User: Here is the target, succinate dehydrogenase from Paracoccaceae, possibly just one domain: MRALVSIVALTGLCACQMSAPLQQSAEEAARGQAKTVVNTVVESKMPGLNAAPVTDCIIDNASMNEVFTIAKAAVTGIDDSTVSTVMDIAKRPDTVTCIAKNKLGLN

And here is the starting nanobody: QVQLVESGGGLVQAGGSLRLSCAASGFTFGMSNMHWYRQAPGKEREWVAAILLRLGTTHYADSVKGRFTISRDNAKNTVYLQMNSLKPEDTAVYYCNVRIITSNGDIYEYWGQGTQVTVSS

Folding the sequences together gives this model.
């Protein structure tokens, strides 16, 4: 009886520990891929502007589900739904504030 | 090491043509967005054209639309700017540019040395 309780406790701790590092690695990879997609979308809408600060602001104000959806476009291709998703995030008040802060406090 | 090397500049009469080349190395060419900029004496650097290699799209400043064509040769890792119907106001140093996004999402910008284009009237 005590051995079964100890196994359950150890299994629960191990499962939580193993799940967290894998999810964090997937989230980091998805952010990198999503930034590539977002930067391309921003450059297509505003050619000649440095898209980096806008890209960072868009990604920082996206949900994790939105980040994964955008990151998939790096493989599946950028279509109108991808562009709409990026632009919807760009219009959020927090994203607009982020962009404004970068323009005022950067360079 | 990222390197961009422009070539093909020179002196040409108004109405003439030149083709600029930008040879690229040290990054994944087909996943990048590449640009041409120009700077005339006493003026700020201005954007001319872009090729978004991931999308396969091209974009132009209004002042060069219909006269300039940006293109690529993936086998040579080279971007071209075909400049037709040249005008004296096209006189400038032309620069190749790339912005590279790392796996961490950091964005780095690289410039070539520039190539002089002079259009005589």
């Amino acid at each position: 009886m005590r051995a079964l309780v100890s196994i359950v406790a150890l299994t629960g701790l191990c499962a939580c520990q193993m799940s967290a590092p894998l999810q964090q690695s997937a989230e980091e990879a998805a952010r990198g891929q999503a930034k590539t997609v977002v930067n391309t979308v921003v450059e297509s809408k505003m050619p000649g502007l440095n898209a980096a600060p806008v890209t960072d602001c868009i990604i920082d104000n996206a949900s994790m589900n939105e980040v994964f959806t955008i990151a998939k476009a790096a493989v599946t291709g950028i279509d109108d739904s991808t562009v709409s998703t990026v632009m919807d995030i760009a219009k959020r008040p927090d994203t607009v504030t982020c962009i404004a802060k970068n323009k005022l406090g950067l360079n | 090491q990222v390197q961009l090397v422009e070539s093909g500049g020179g002196l040409v009469q108004a109405g003439g043509s030149l083709r600029l080349s930008c040879a690229a190395s040290g990054f994944t060419f087909g996943m990048s967005n590449m640009h041409w900029y120009r700077q005339a004496p006493g003026k700020e650097r201005e954007w001319v054209a872009a090729i978004l290699l991931r999308l396969g799209t091209t974009h132009y400043a209004d002042s060069v639309k219909g006269r300039f064509t940006i293109s690529r040769d993936n086998a040579k890792n080279t971007v071209y700017l075909q400049m037709n119907s040249l005008k004296p106001e096209d006189t400038a140093v032309y620069y190749c540019n790339v912005r590279i996004i790392t796996s961490n999402g950091d964005i780095y910008e690289y410039w070539g040395q520039g190539t002089q284009v002079t259009v005589s009237s």

Where do they meet?

Advisor: Mainly along a target helix bearing K35, T36, N39, T40, E43 and S44, the following loop at P47 to N50, and nearby A52, A74 and I78. All three binder CDRs take part, along with framework Y37 and W47. Numbering is sequential along each chain, not an antibody scheme, and edits always name binder residues. Nothing here has been made or tested; structures and outcomes alike are computed.

User: The first step is R99D. What does it do?

Advisor: R99, in CDR3, rests against target N50. With aspartate, predicted binding is weaker, so the start remains the current lead. No reliable pose emerges. An acid may be unwelcome so near target E43.

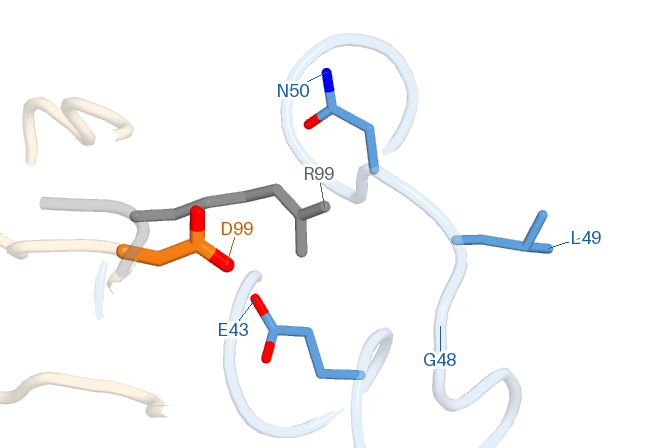
R99D, overlaid on the starting pose near target E43 and N50, with the old side chain gray, the new one orange and target residues blue. Each close-up shows one of several predicted models, with close polar atoms joined by dashes; the discussion ignores those that don't recur across predictions.

User: What about R99D+I107G?

Advisor: Besides R99's contact with target N50, this changes CDR3's I107, which lies against target A52. The pair is predicted to bind worse than the start, and its placement is uncertain. R99D already does that alone, so glycine's share is unknown.

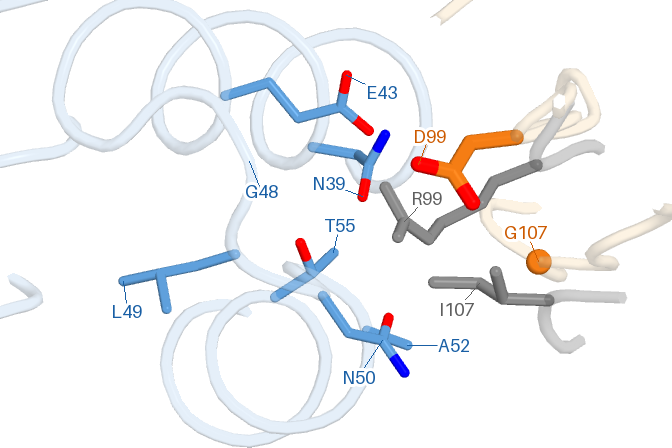
R99D+I107G, overlaid on the starting pose near target N50, A52 and T55.

User: And N33D+R99K?

Advisor: N33, in CDR1, hydrogen-bonds to target T40 and E43, while R99 meets target N50. Predicted binding is much weaker, with no dependable pose. Aspartate would replace a hydrogen-bond donor with a negative charge facing E43, a plausible cause, though lysine may contribute.

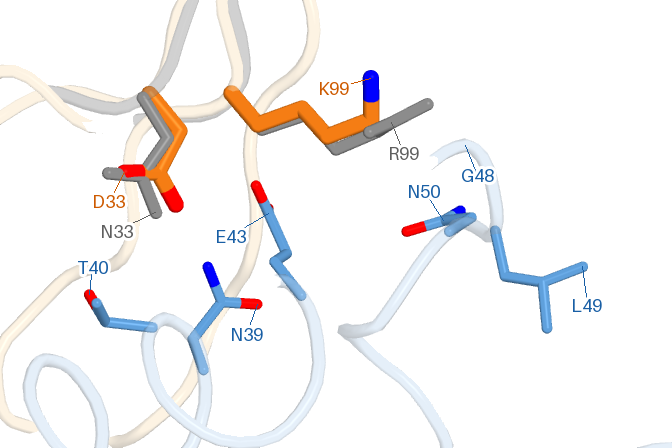
N33D+R99K, overlaid on the starting pose near target T40, E43 and N50.

User: How does I107H fare?

Advisor: The isoleucine touches only target A52. Histidine is predicted to bind far better, and this design becomes the current lead. The ring keeps A52, reaches target T55 and hydrogen-bonds to target D56, although binder Y37 loses its bond to the target's G48 backbone. The gain probably comes from a side chain that can both pack and satisfy an acid.

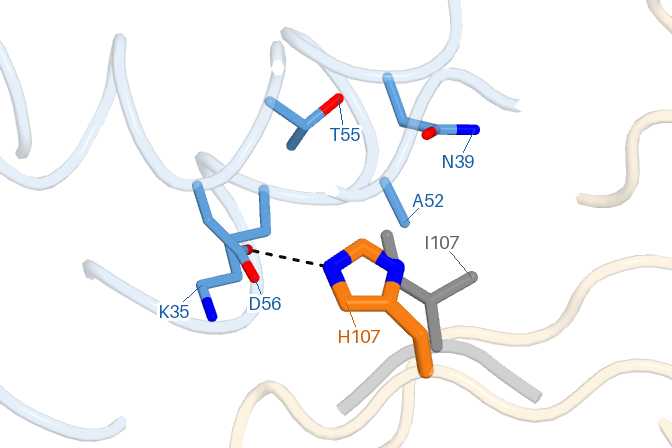
I107H beside target A52, T55 and D56.

User: What happens with G105N?

Advisor: G105, in CDR3, bonds through its backbone to target K35. The variant is far inferior by the score and is dropped. Asparagine keeps that bond, leans on K35 and adds a bond to the target's G32 backbone, so the contacts don't explain the loss.

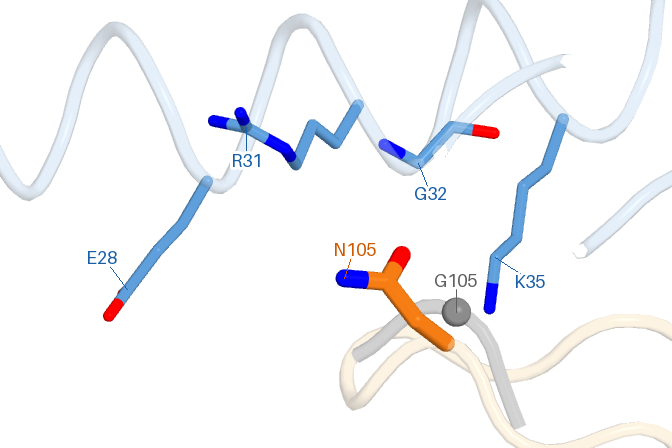
G105N beside target G32 and K35.

User: Next is N33L+H59L.

Advisor: N33 bonds to target T40 and E43, and H59, in CDR2, sits against target S44 and P47. This pair is predicted to bind much worse, and the binder has no trustworthy placement. Leucine cannot supply N33's hydrogen bonds, which may matter, but the edits aren't separated.

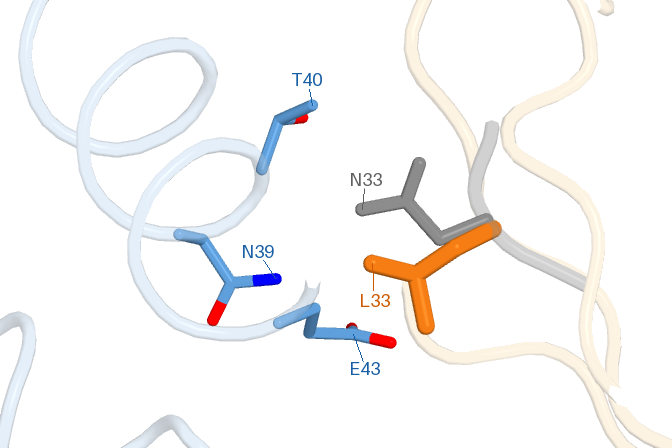
N33L, overlaid on the current lead's pose near target N39, T40 and E43.

User: What about T102S?

Advisor: T102, in CDR3, has no lasting contact with the target. Predicted binding is essentially unchanged, and the current lead stays. Serine makes no steady contact either, so the lost methyl group seems to matter little.

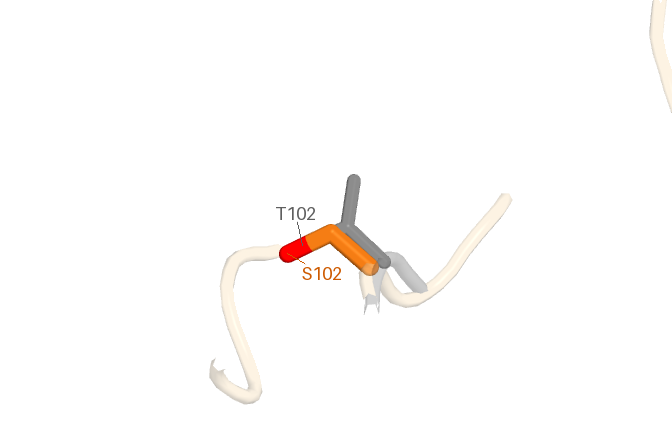
T102S, with no target residue close enough to be drawn.

User: And L52I?

Advisor: Binder L52, in CDR2, nestles against target E43 and S44. The isomer is predicted to bind worse. It only grazes target T40 and E43, and bonds disappear between binder N33 and target T40 and between binder R54 and the target's A74 backbone. Branching nearer the main chain probably fits this spot less well and unsettles the neighbors.

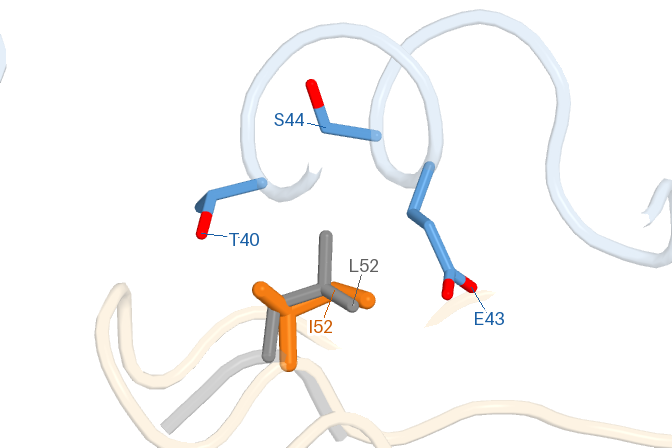
L52I beside target T40, E43 and S44.

User: What does L55N+S103F do?

Advisor: L55, in CDR2, lies across target T40 and I78, while S103, in CDR3, skims target E28 and G32. Predicted binding is far weaker. Asparagine holds no steady contact, and phenylalanine still only skims. Binder H107 gains packing on target D56, but binder N33 loses its bond to target T40 and binder L52 leaves target S44. Losing nonpolar cover over I78 may hurt, though either edit could be responsible.

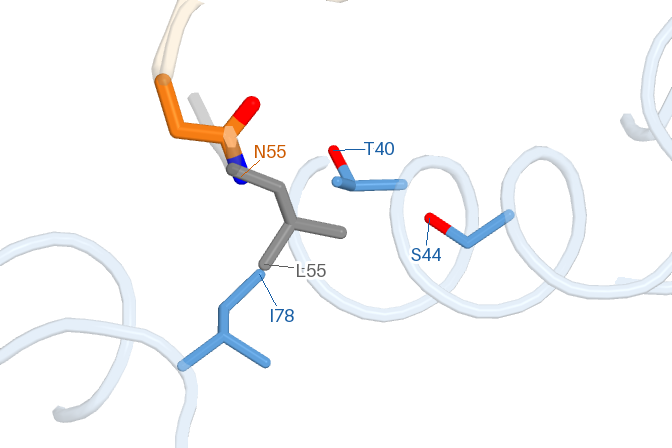
L55N beside target T40, S44 and I78.

User: How about R99N+G105Y?

Advisor: In the current lead, R99 brushes target E43, L49 and N50, and G105's backbone bonds to target K35. The result is much inferior by the score. With no reliable pose, crowding by tyrosine and the loss of arginine's charge are both only guesses.

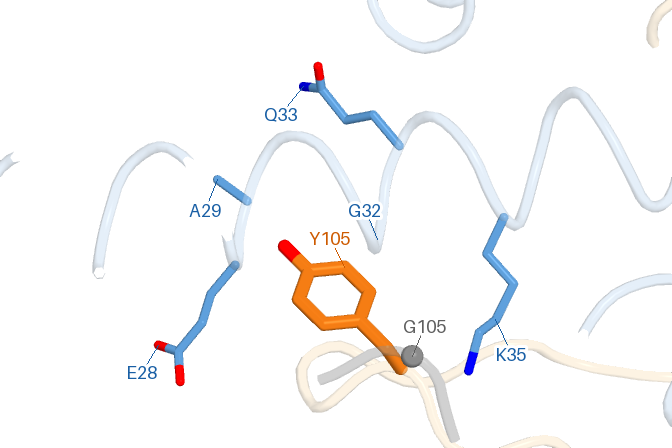
G105Y near target E28, G32 and K35.

User: What comes of T28I+R54M?

Advisor: Binder T28, in CDR1, makes no steady contact. R54, in CDR2, touches target A74 and bonds to its backbone. Together the edits are predicted to bind better, and both join H107 in the current lead. Methionine trades the bond for packing against target A74 and I78, while binder I28 stays clear. Binder H107 adds packing on target D56, and binder I101 leaves target T36. A flexible nonpolar chain plausibly suits the A74 and I78 patch, but neither edit is seen alone.

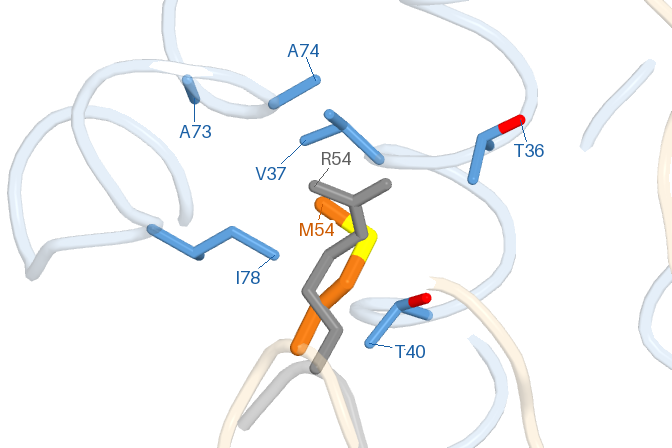
R54M beside target V37, A74 and I78.

User: And L55D+G105N?

Advisor: L55 covers target T40 and I78, and G105 has its backbone bond to target K35. Predicted binding is weaker, so the pair is set aside. Aspartate retains both contacts. Asparagine keeps the K35 bond, touches target G32 and bonds to the target's E28 backbone.

Elsewhere, binder R99 gains a salt bridge to target E43 and packing on target N50. Binder H107 gains a bond to target N39 but stops packing on target D56, and binder I101 leaves N39. A charge against nonpolar I78 may outweigh the additions, though G105N is also unfavorable alone in an earlier design.

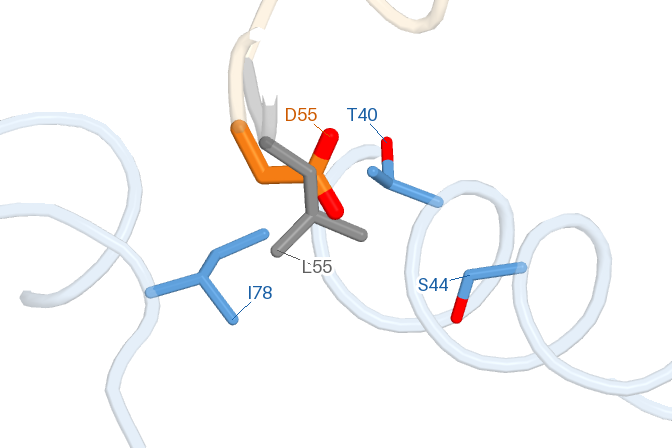
L55D beside target T40, S44 and I78.

User: What about N33K+R99M+S103A+G105D?

Advisor: N33 bonds to target T40 and E43, and G105 to target K35. R99 lightly touches target E43, L49 and N50, as S103 does target E28, A29 and G32. The combination is predicted to bind far worse and yields no credible pose. Offering opposite charges to E43 and K35 is apparently not enough, and no single edit can be blamed.

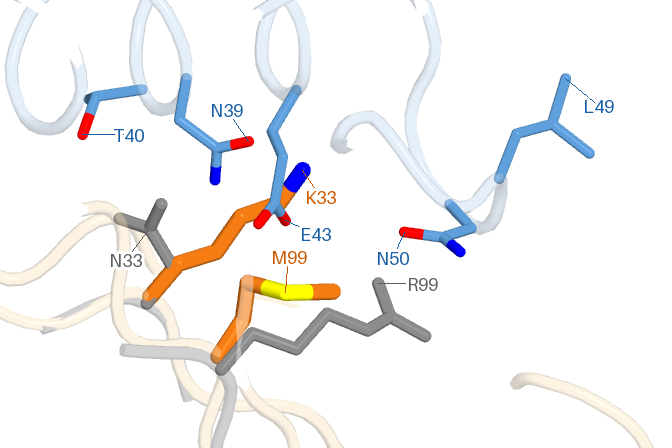
N33K+R99M, overlaid on the current lead's pose near target T40, E43 and N50.

User: What does H107L change?

Advisor: H107 lies against target A52, T55 and D56 and hydrogen-bonds to D56. With leucine, predicted binding is much weaker. Only the A52 contact survives, as with the original isoleucine, which suggests that histidine's value lies in reaching T55 and D56.

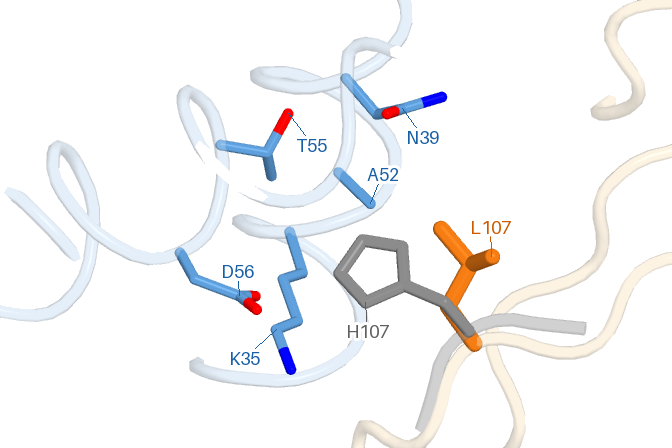
H107L beside target A52, T55 and D56.

User: And S32A+R99K+S103G+H107I?

Advisor: Binder S32, in CDR1, has no steady contact. R99 grazes target E43, L49 and N50, S103 grazes target E28, A29 and G32, and H107 engages target A52, T55 and D56. This variant is far inferior by the score. Alanine stays clear, lysine just reaches N50, and glycine just reaches G32. Isoleucine packs against target K35 and A52 but gives up T55 and D56, a likely contributor given the single edits at this position.

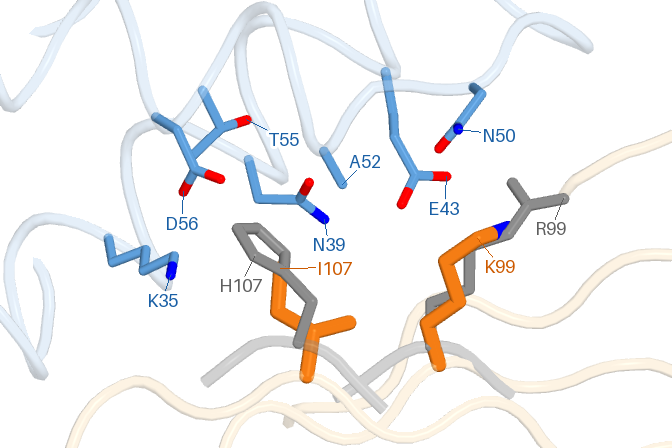
H107I+R99K beside target K35, N50, A52 and D56.

User: How does N33S fare?

Advisor: N33 bonds to target T40 and E43 and also packs against E43. Serine is predicted to bind worse, keeping only the E43 bond. Binder Y37 regains its bond to the target's G48 backbone, binder M54 touches target V37 and binder R99 forms a salt bridge with E43, while binder H107 loses packing on target D56. Serine is probably too short to bridge T40 and E43, and the gains don't appear to compensate.

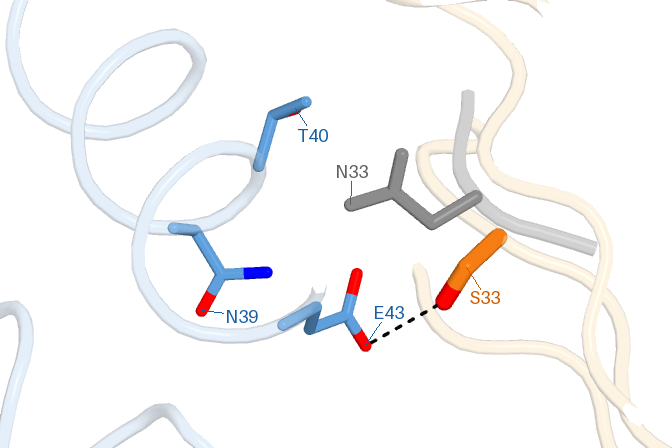
N33S beside target N39, T40 and E43.

User: What about L55I+I100L+T102S+G105N?

Advisor: L55 lies across target T40 and I78. In CDR3, I100 has no steady contact, T102 brushes target G32, and G105's backbone bonds to target K35. Predicted binding is stronger, and all these edits enter the current lead.

Isoleucine keeps T40 and I78, while binder L100 and S102 make no steady contact. Binder N105 retains the K35 bond and bonds to both the side chain and backbone of target E28. Binder R99 settles against target N50, binder I101 exchanges target N39 for G32, and binder H107 loses packing on target D56 but keeps its bond. Since G105N is unfavorable in its earlier appearances, the accompanying edits may position it differently, but none can be credited alone.

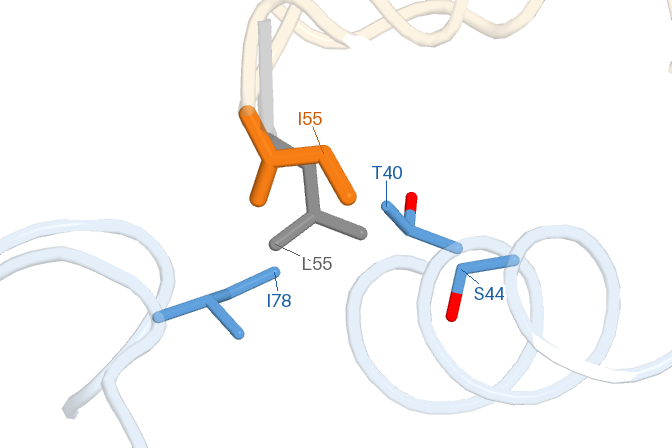
L55I beside target T40, S44 and I78.

User: Which design comes out best overall?

Advisor: That one, with T28I+R54M+L55I+I100L+T102S+G105N+I107H. It is predicted to bind far better than the start, with a confidently modelled interface: QVQLVESGGGLVQAGGSLRLSCAASGFIFGMSNMHWYRQAPGKEREWVAAILLMIGTTHYADSVKGRFTISRDNAKNTVYLQMNSLKPEDTAVYYCNVRLISSNNDHYEYWGQGTQVTVSS

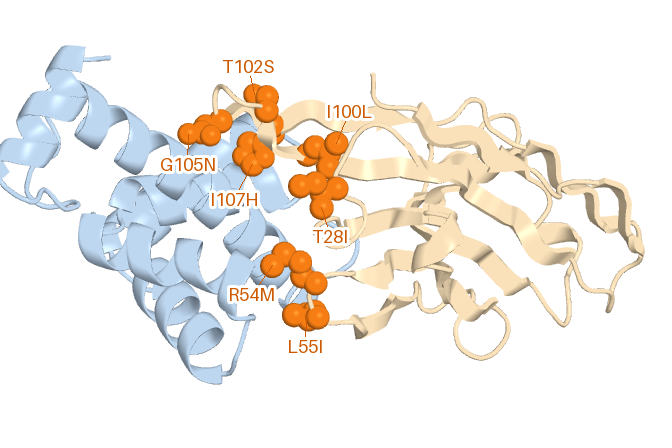
The whole final complex, with the target pale blue, the binder pale orange and the side chains that differ from the start as orange spheres.

User: So what does this target want from a binder?

Advisor: Most clearly, the predictions favor histidine at binder position 107, packing against target A52 and T55 and bonding to D56. Leucine and isoleucine miss that polar partner. They also favor asparagine at binder 33, bridging target T40 and E43, and leucine at binder 52, against target E43 and S44. Binder H35 bonds to E43 too, while binder W47 and H59 cover the target's loop at P47, though their individual importance is untested.

Nonpolar side chains at binder 54 and 55 appear to suit target A74, I78 and T40, with evidence only from combined edits. Binder I101 rests on target G32 and K35. Binder 105 supplies a backbone bond to K35, and asparagine there appears in a favored design only alongside L55I+I100L+T102S.

The predictions argue against shortening binder N33, swapping L52 for isoleucine and, less firmly, making 55 polar. They also favor keeping R99, since every variant replacing it is predicted to bind worse, though only aspartate is seen alone. Extra hydrogen bonds do not by themselves mean stronger predicted binding.